Redesigning a nanobody against a DUF2783 domain-containing protein

The target was a DUF2783 domain-containing protein from Pseudomonadota.

Target sequence: MSHLNRSPNIPDPDGFYEALIQAQRDLSDAQADAFLAKLVLILANHVGDRAVLTEARELARRNTLENPPQ

Starting nanobody, numbered sequentially like the target: QVQLVESGGGLVQTGGSLRLSCAASGRTSSIYFMGWFRQAPGKEREFVSSIRLSGGITFYANSVKGRFTISRDNAKNTVYLQMNSLKAEDTAVYYCAALSRLLGRVYRPSGYDYWGQGTQVTVSS

This is the structural model for those sequences.
């Protein structure tokens, strides 16, 4: 049975977050949008499980609608 | 709406120190980062420092690493910039800024949703 793992799963998650932010340092706004979109597709391909990916997309959409940016 | 109010600017000699404060009010619960940019006459705003309010991860421009320290007091919705070993090149208007996006553009002004009115820092020899 395939379900999205919602527990912490990345070693050194702050280090990963920091690197992700730093990778955008010299990018234009358009390049940063493209970078993040490409990264999502690369990671989704690595996950490779349609049920997990669907659950992730639905969770992200619901969270965004419930907690809109101000 | 979020309002940001800076304080602590002034005139200081080369090698001196200043501490800037930025207090946030209003709908602060959605803010992920608070930080500082600066603008010298005739130049664009440049990144100085920012801190993620959850967990306290900090980011610094290379030109200020080791001299400036950003910190936060979440109970007061306030961030501080301790500026030590000040140089003439640090002279600028310093702006507080707040970013409300999880993976926002921390280093770029365009990534920040709210801005203070600025506080002048002048470093004289």
């Amino acid at each position: 049975m395939s379900h999205l793992n919602r527990s912490p799963n990345i070693p050194d998650p702050d280090g990963f977050y920091e690197a992700l932010i730093q990778a955008q340092r010299d990018l234009s706004d358009a390049q940063a949008d493209a970078f993040l979109a490409k990264l999502v597709l690369i990671l989704a391909n690595h996950v490779g499980d349609r049920a997990v990916l669907t659950e992730a997309r639905e969770l992200a959409r619901r969270n965004t609608l419930e907690n809109p940016p101000q | 709406q979020v309002q940001l109010v800076e304080s602590g600017g002034g005139l200081v000699q080369t090698g001196g120190s200043l501490r800037l404060s930025c207090a946030a009010s209003g709908r602060t619960s959605s803010i992920y980062f608070m930080g500082w940019f600066r603008q010298a006459p005739g130049k664009e705003r440049e990144f100085v420092s920012s801190i993620r309010l959850s967990g306290g991860i900090t980011f610094y421009a290379n030109s200020v690493k080791g001299r400036f320290t950003i910190s936060r007091d979440n109970a007061k919705n306030t961030v501080y910039l301790q500026m030590n070993s000040l140089k003439a090149e640090d002279t600028a208007v310093y702006y507080c800024a707040a970013l409300s996006r999880l993976l926002g553009r921390v280093y770029r002004p365009s990534g920040y949703d709210y801005w203070g009115q600025g506080t002048q820092v002048t470093v004289s020899s």

All structures and binding outcomes here come from computed predictions, not measurements.

Round 1. For the nanobody in complex with the target, S100L was predicted to be an affinity-neutral change. In CDR3, serine had grazed the target's P69 and Q70, while the larger leucine rested against Q70. This contact near the target's tail brought no clear benefit, and the starting design remained the parent sequence.

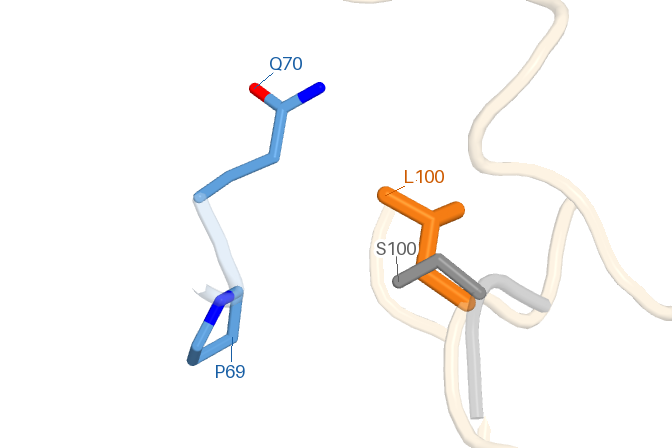
S100L near target residues P69 and Q70, with the old side chain gray, the new one orange and the target's residues blue. In every panel, a dashed line is a polar contact in that particular model; only those that persist from model to model count as bonds in the text.

Round 2. Our model estimated that L102P/Y107W, both in CDR3, boosted binding. Proline kept the backbone hydrogen bond to the target's Y17. Tryptophan kept tyrosine's packing against target residues I21, Q22 and R25, reached Q24, and hydrogen-bonded to the I21 backbone. The binder's D113 also met the target's Q70. A broader ring or a stiffer loop could have helped, and the pair entered the parent sequence together.

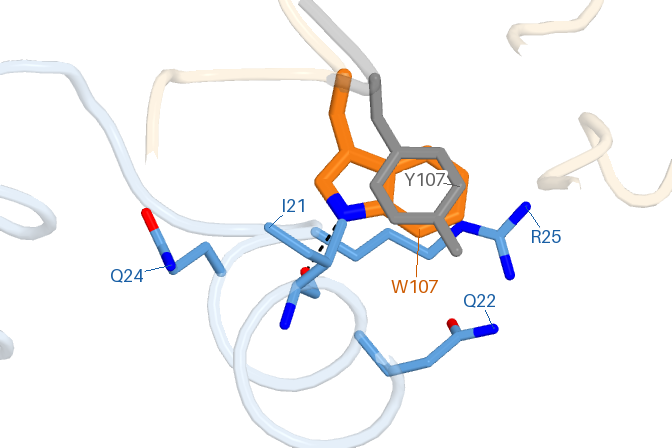
Y107W beside target residues I21, Q22, Q24 and R25.

Round 3. Binding-wise, the D113E variant was predicted to be unchanged. Glutamate kept the charge at this CDR3 position but only brushed the target's Q70, where aspartate had packed. That contact seemed to matter little, and D113 stayed.

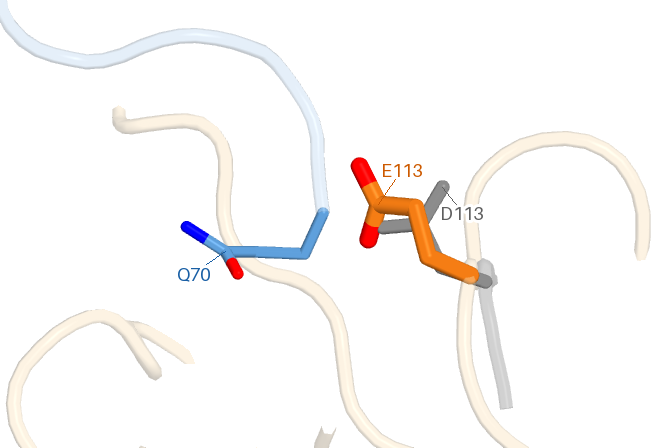
D113E beside the target's Q70.

Round 4. W107F was modelled as an affinity-neutral substitution. Phenylalanine still covered target residues I21, Q22 and R25, but lost the Q24 contact and the hydrogen bond to I21. Meanwhile, the binder's R105 traded its hydrogen bond to the target's D29 backbone for bonds to the backbones of Q24, L27 and S28, which may have compensated. The parent sequence kept W107.

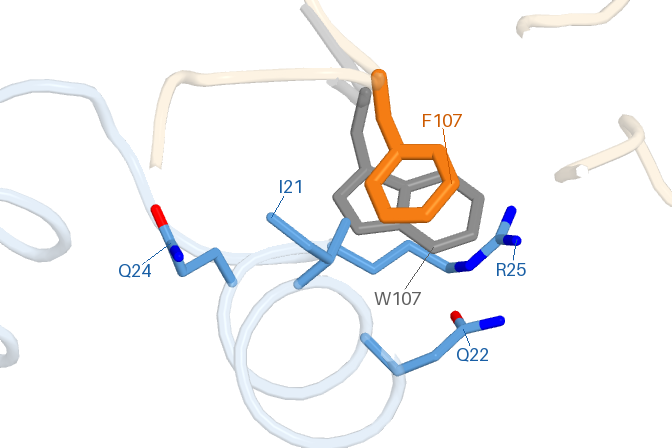
W107F beside target residues I21, Q22, Q24 and R25.

Round 5. Our model estimated that V106I/W107Y diminished binding. Isoleucine lay against the target's I21 just as valine had, while tyrosine gave up the I21 hydrogen bond and the Q24 contact. Those losses were a plausible cause, although phenylalanine had shed the same contacts without a penalty. Neither substitution was kept.

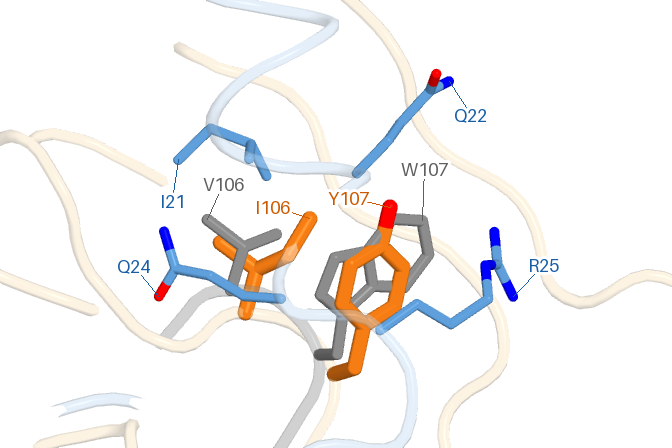
W107Y and V106I with target residues I21, Q22, Q24 and R25.

Round 6. In binding terms, the R101H/P102W variant was expected to be unchanged. Histidine lost arginine's contact with the target's P69. Tryptophan preserved the backbone hydrogen bond to the target's Y17 and packed against that residue, while the binder's L103 stopped doing so. Gains and losses may have cancelled, and the parent sequence stood.

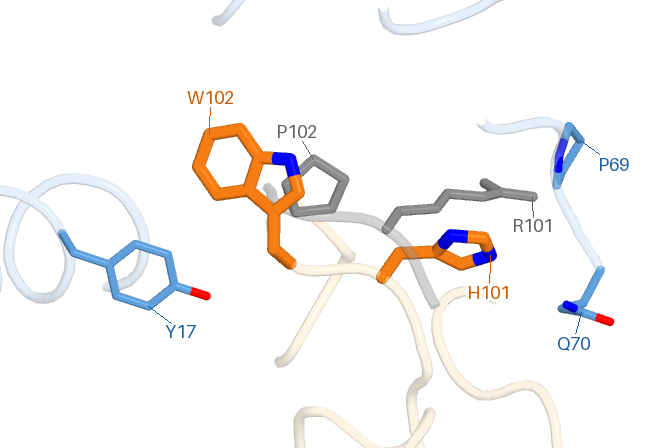
P102W and R101H with target residues Y17, P69 and Q70.

Round 7. R105H, in CDR3, was predicted to be an affinity-enhancing change. Arginine had formed salt bridges with the target's D29 and D33 and a hydrogen bond to the D29 backbone. Histidine gave these up, hydrogen-bonding to the backbones of Q24 and L27 and nestling against Q24 and A32. A compact polar ring apparently suited this spot better than a long charged chain, perhaps because exposed salt bridges compete with water. H105 joined the parent sequence.

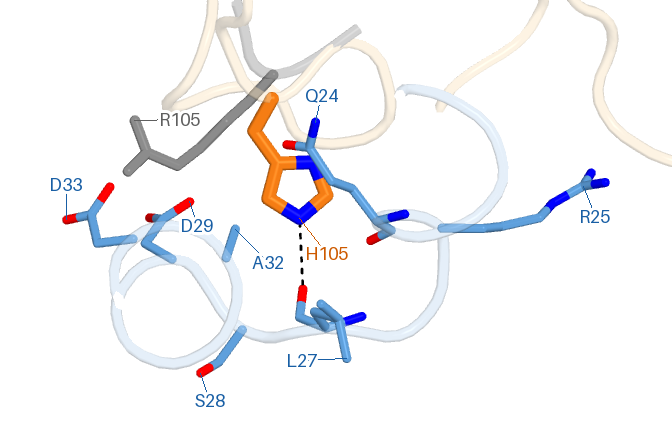
R105H among target residues Q24, R25, L27, S28, D29, A32 and D33.

Round 8. Our model estimated that L103T weakened binding. This CDR3 leucine had sat against the target's Y17, L20 and L36, a largely hydrophobic patch. The shorter, more polar threonine only skimmed these residues and Q24, probably leaving the patch underfilled. L103 stayed.

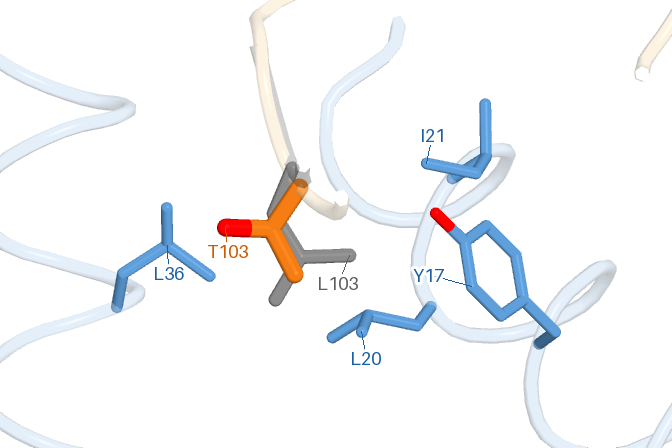
L103T beside target residues Y17, L20, I21 and L36.

Round 9. Binding-wise, the S100L variant of the current parent sequence was predicted to be improved. The position merely swapped a glancing contact with the target's P69 for one with Q70. Elsewhere, the binder's R27 hydrogen-bonded to the target's P68 backbone, its F33 met I21, and its L103 backbone bonded to Q24. Since the same substitution had been neutral in round 1, the benefit seemed indirect and dependent on the surrounding loop. It was carried forward.

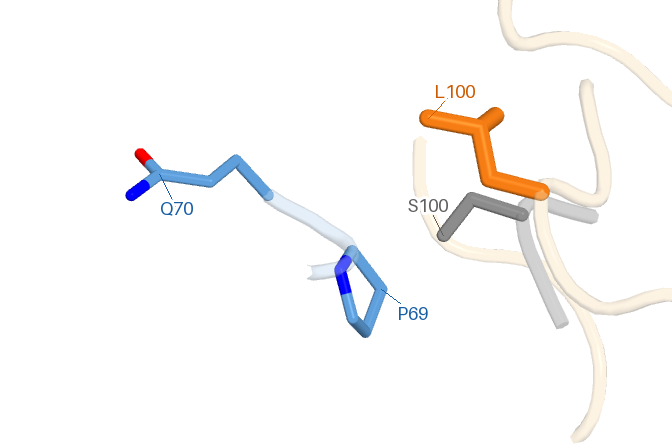
S100L near target residues P69 and Q70.

Round 10. I57G/H105R was computed to be a strongly affinity-reducing change. In CDR2, glycine lost isoleucine's contacts with the target's D14 and E18. Arginine restored the salt bridges to D29 and D33 but forfeited histidine's bonds to Q24 and L27. The hydrogen bonds gained in round 9 also vanished. Round 7 pointed to arginine as part of the cost, though glycine's share was unknown. Both were discarded.

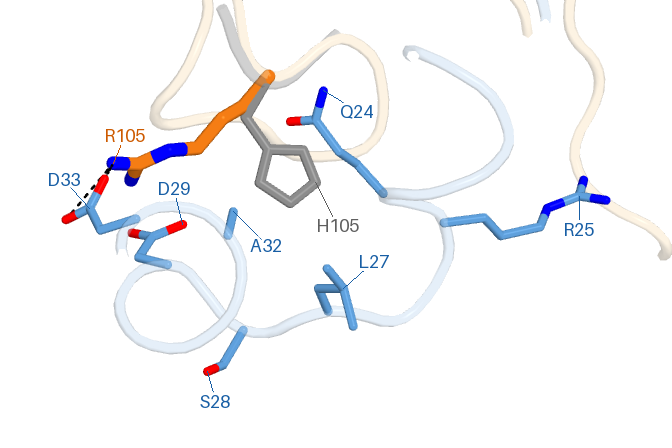
H105R among target residues Q24, R25, L27, S28, D29, A32 and D33.

Round 11. Our model estimated that I57D/L99S boosted binding. Aspartate lost isoleucine's contact with the target's D14 and lay against E18, a pairing of like charges that would normally be unfavorable. Position 99, in CDR3, had no stable target contact before or after, although the neighboring L100 now settled onto the target's P69. The contacts offered no clear explanation. Both substitutions passed into the parent sequence.

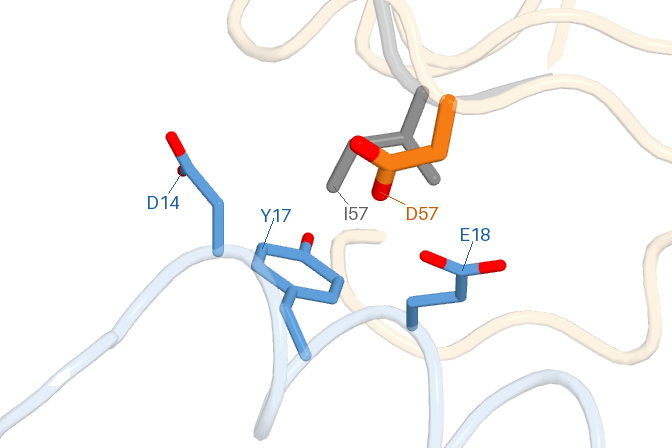
I57D beside target residues D14, Y17 and E18.

Round 12. As for binding, the G104M variant was predicted to be severely impaired. This CDR3 glycine had lain lightly against the target's I21 and Q24, and methionine only brushed Q24. Next door, the binder's L103 lost its packing on Y17 and its backbone bond to Q24. Glycine may have allowed a loop shape that methionine could not, and it was retained.

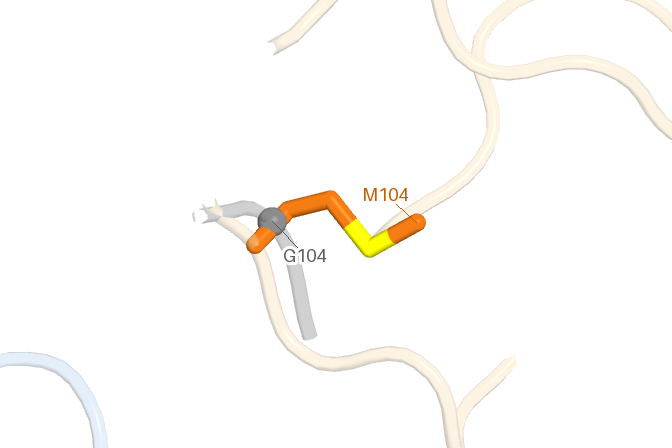
G104M, with no target residue close enough to be drawn.

Round 13. V106I alone was predicted to be an affinity-neutral change. The extra carbon turned a faint contact with the target's I21 into firmer packing, to no evident advantage. This made tyrosine the likelier source of the loss in round 5, although the parent sequence had changed since then. V106 stayed.

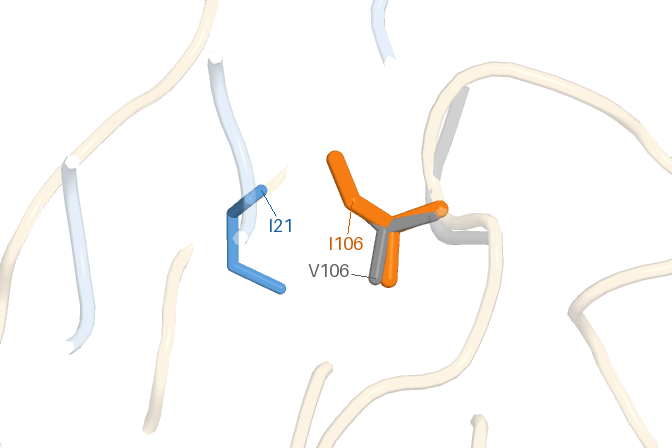
V106I beside the target's I21.

Round 14. Our model estimated that L103F/H105S sharply diminished binding. Phenylalanine still met the target's Y17 and L20 but lost L36 and the backbone bond to Q24. Serine barely reached Q24 and made neither of histidine's hydrogen bonds. With both positions disturbed at once, the cost could not be divided between them, and neither substitution was adopted.

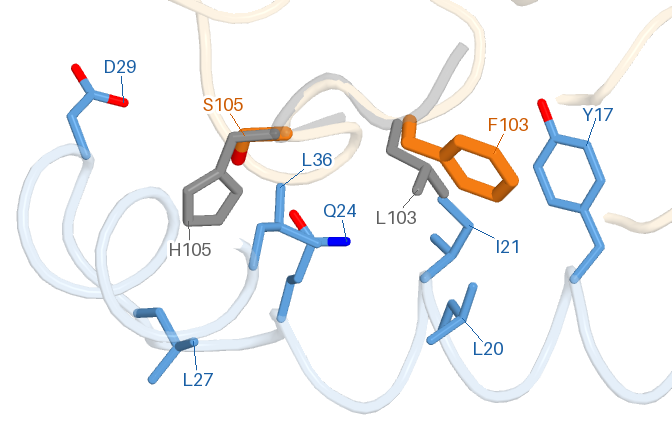
L103F and H105S among target residues Y17, L20, I21, Q24, L27, D29 and L36.

Round 15. Binding-wise, the R101L variant was expected to be greatly impaired. Leucine packed against the target's P69, which arginine had only grazed. However, the binder lost hydrogen bonds from R27 to the target's P68 and from both L103 and H105 to Q24. Histidine had been tolerated here in round 6, alongside P102W, so leucine may have unsettled the loop for reasons beyond the lost charge. R101 remained.

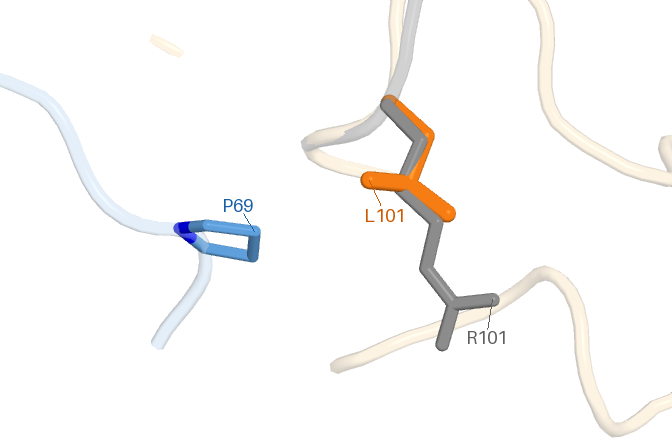
R101L beside the target's P69.

Round 16. W107E was modelled as a strongly affinity-reducing substitution. Glutamate formed a salt bridge with the target's R25 but surrendered all of tryptophan's packing and its bond to the I21 backbone. The binder's R108 also lost its salt bridge to the target's D29. One charge pair apparently could not replace an aromatic surface, so W107 was kept.

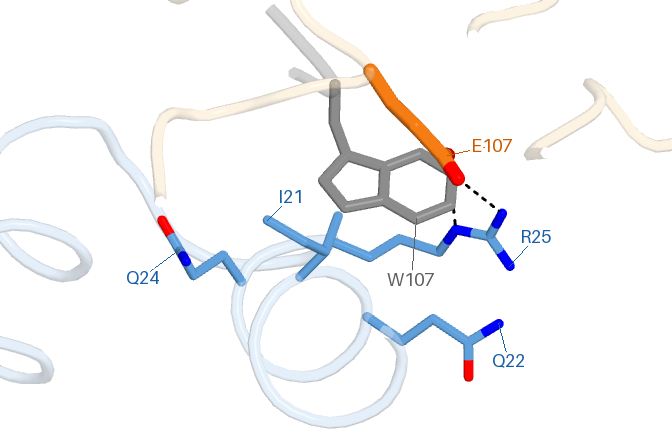
W107E beside target residues I21, Q22, Q24 and R25.

Round 17. Our model estimated that L103Q greatly diminished binding. Glutamine kept the backbone bond to the target's Q24 and the L36 contact, but let go of Y17 and L20. The binder's H105 also lost its hold on Q24. As with threonine, a polar side chain seemed a poor match for this hydrophobic patch, and the parent sequence was left alone.

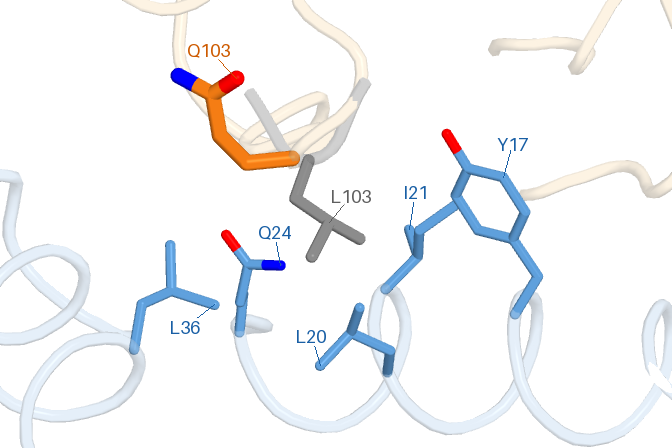
L103Q among target residues Y17, L20, I21, Q24 and L36.

The best design was the one from round 11, carrying I57D/L99S/S100L/L102P/R105H/Y107W. It was predicted to bind far better than the starting nanobody, with a confidently modelled interface.

Final sequence: QVQLVESGGGLVQTGGSLRLSCAASGRTSSIYFMGWFRQAPGKEREFVSSIRLSGGDTFYANSVKGRFTISRDNAKNTVYLQMNSLKAEDTAVYYCAASLRPLGHVWRPSGYDYWGQGTQVTVSS

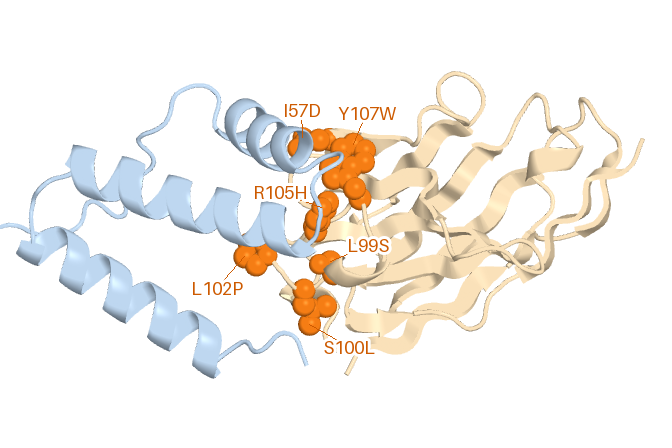
The final complex, with the target pale blue, the binder pale orange and side chains that differ from the start as orange spheres.

For this target, the predictions favor an interface carried by CDR3. Binder position 103 suits a leucine against the target's Y17, L20 and L36, with glycine beside it at 104. Position 105 suits a histidine that bonds to the Q24 and L27 backbones. Position 107 wants an aromatic ring over I21, Q22 and R25, with tryptophan and phenylalanine about equal. L100 and R101 appear to help indirectly, whereas positions 106 and 113 tolerated conservative substitutions. P102, D57 and S99 arrived in pairs, so their individual value is uncertain.

Around this core, the modelled complex has the binder's F33 and F59 against the target's I21, its R52 paired with D14, and its R108 and S110 holding D29, though none of these was varied. The predictions argue against polar side chains at 103, methionine at 104, leucine at 101, and trading the rings at 105 or 107 for salt bridges.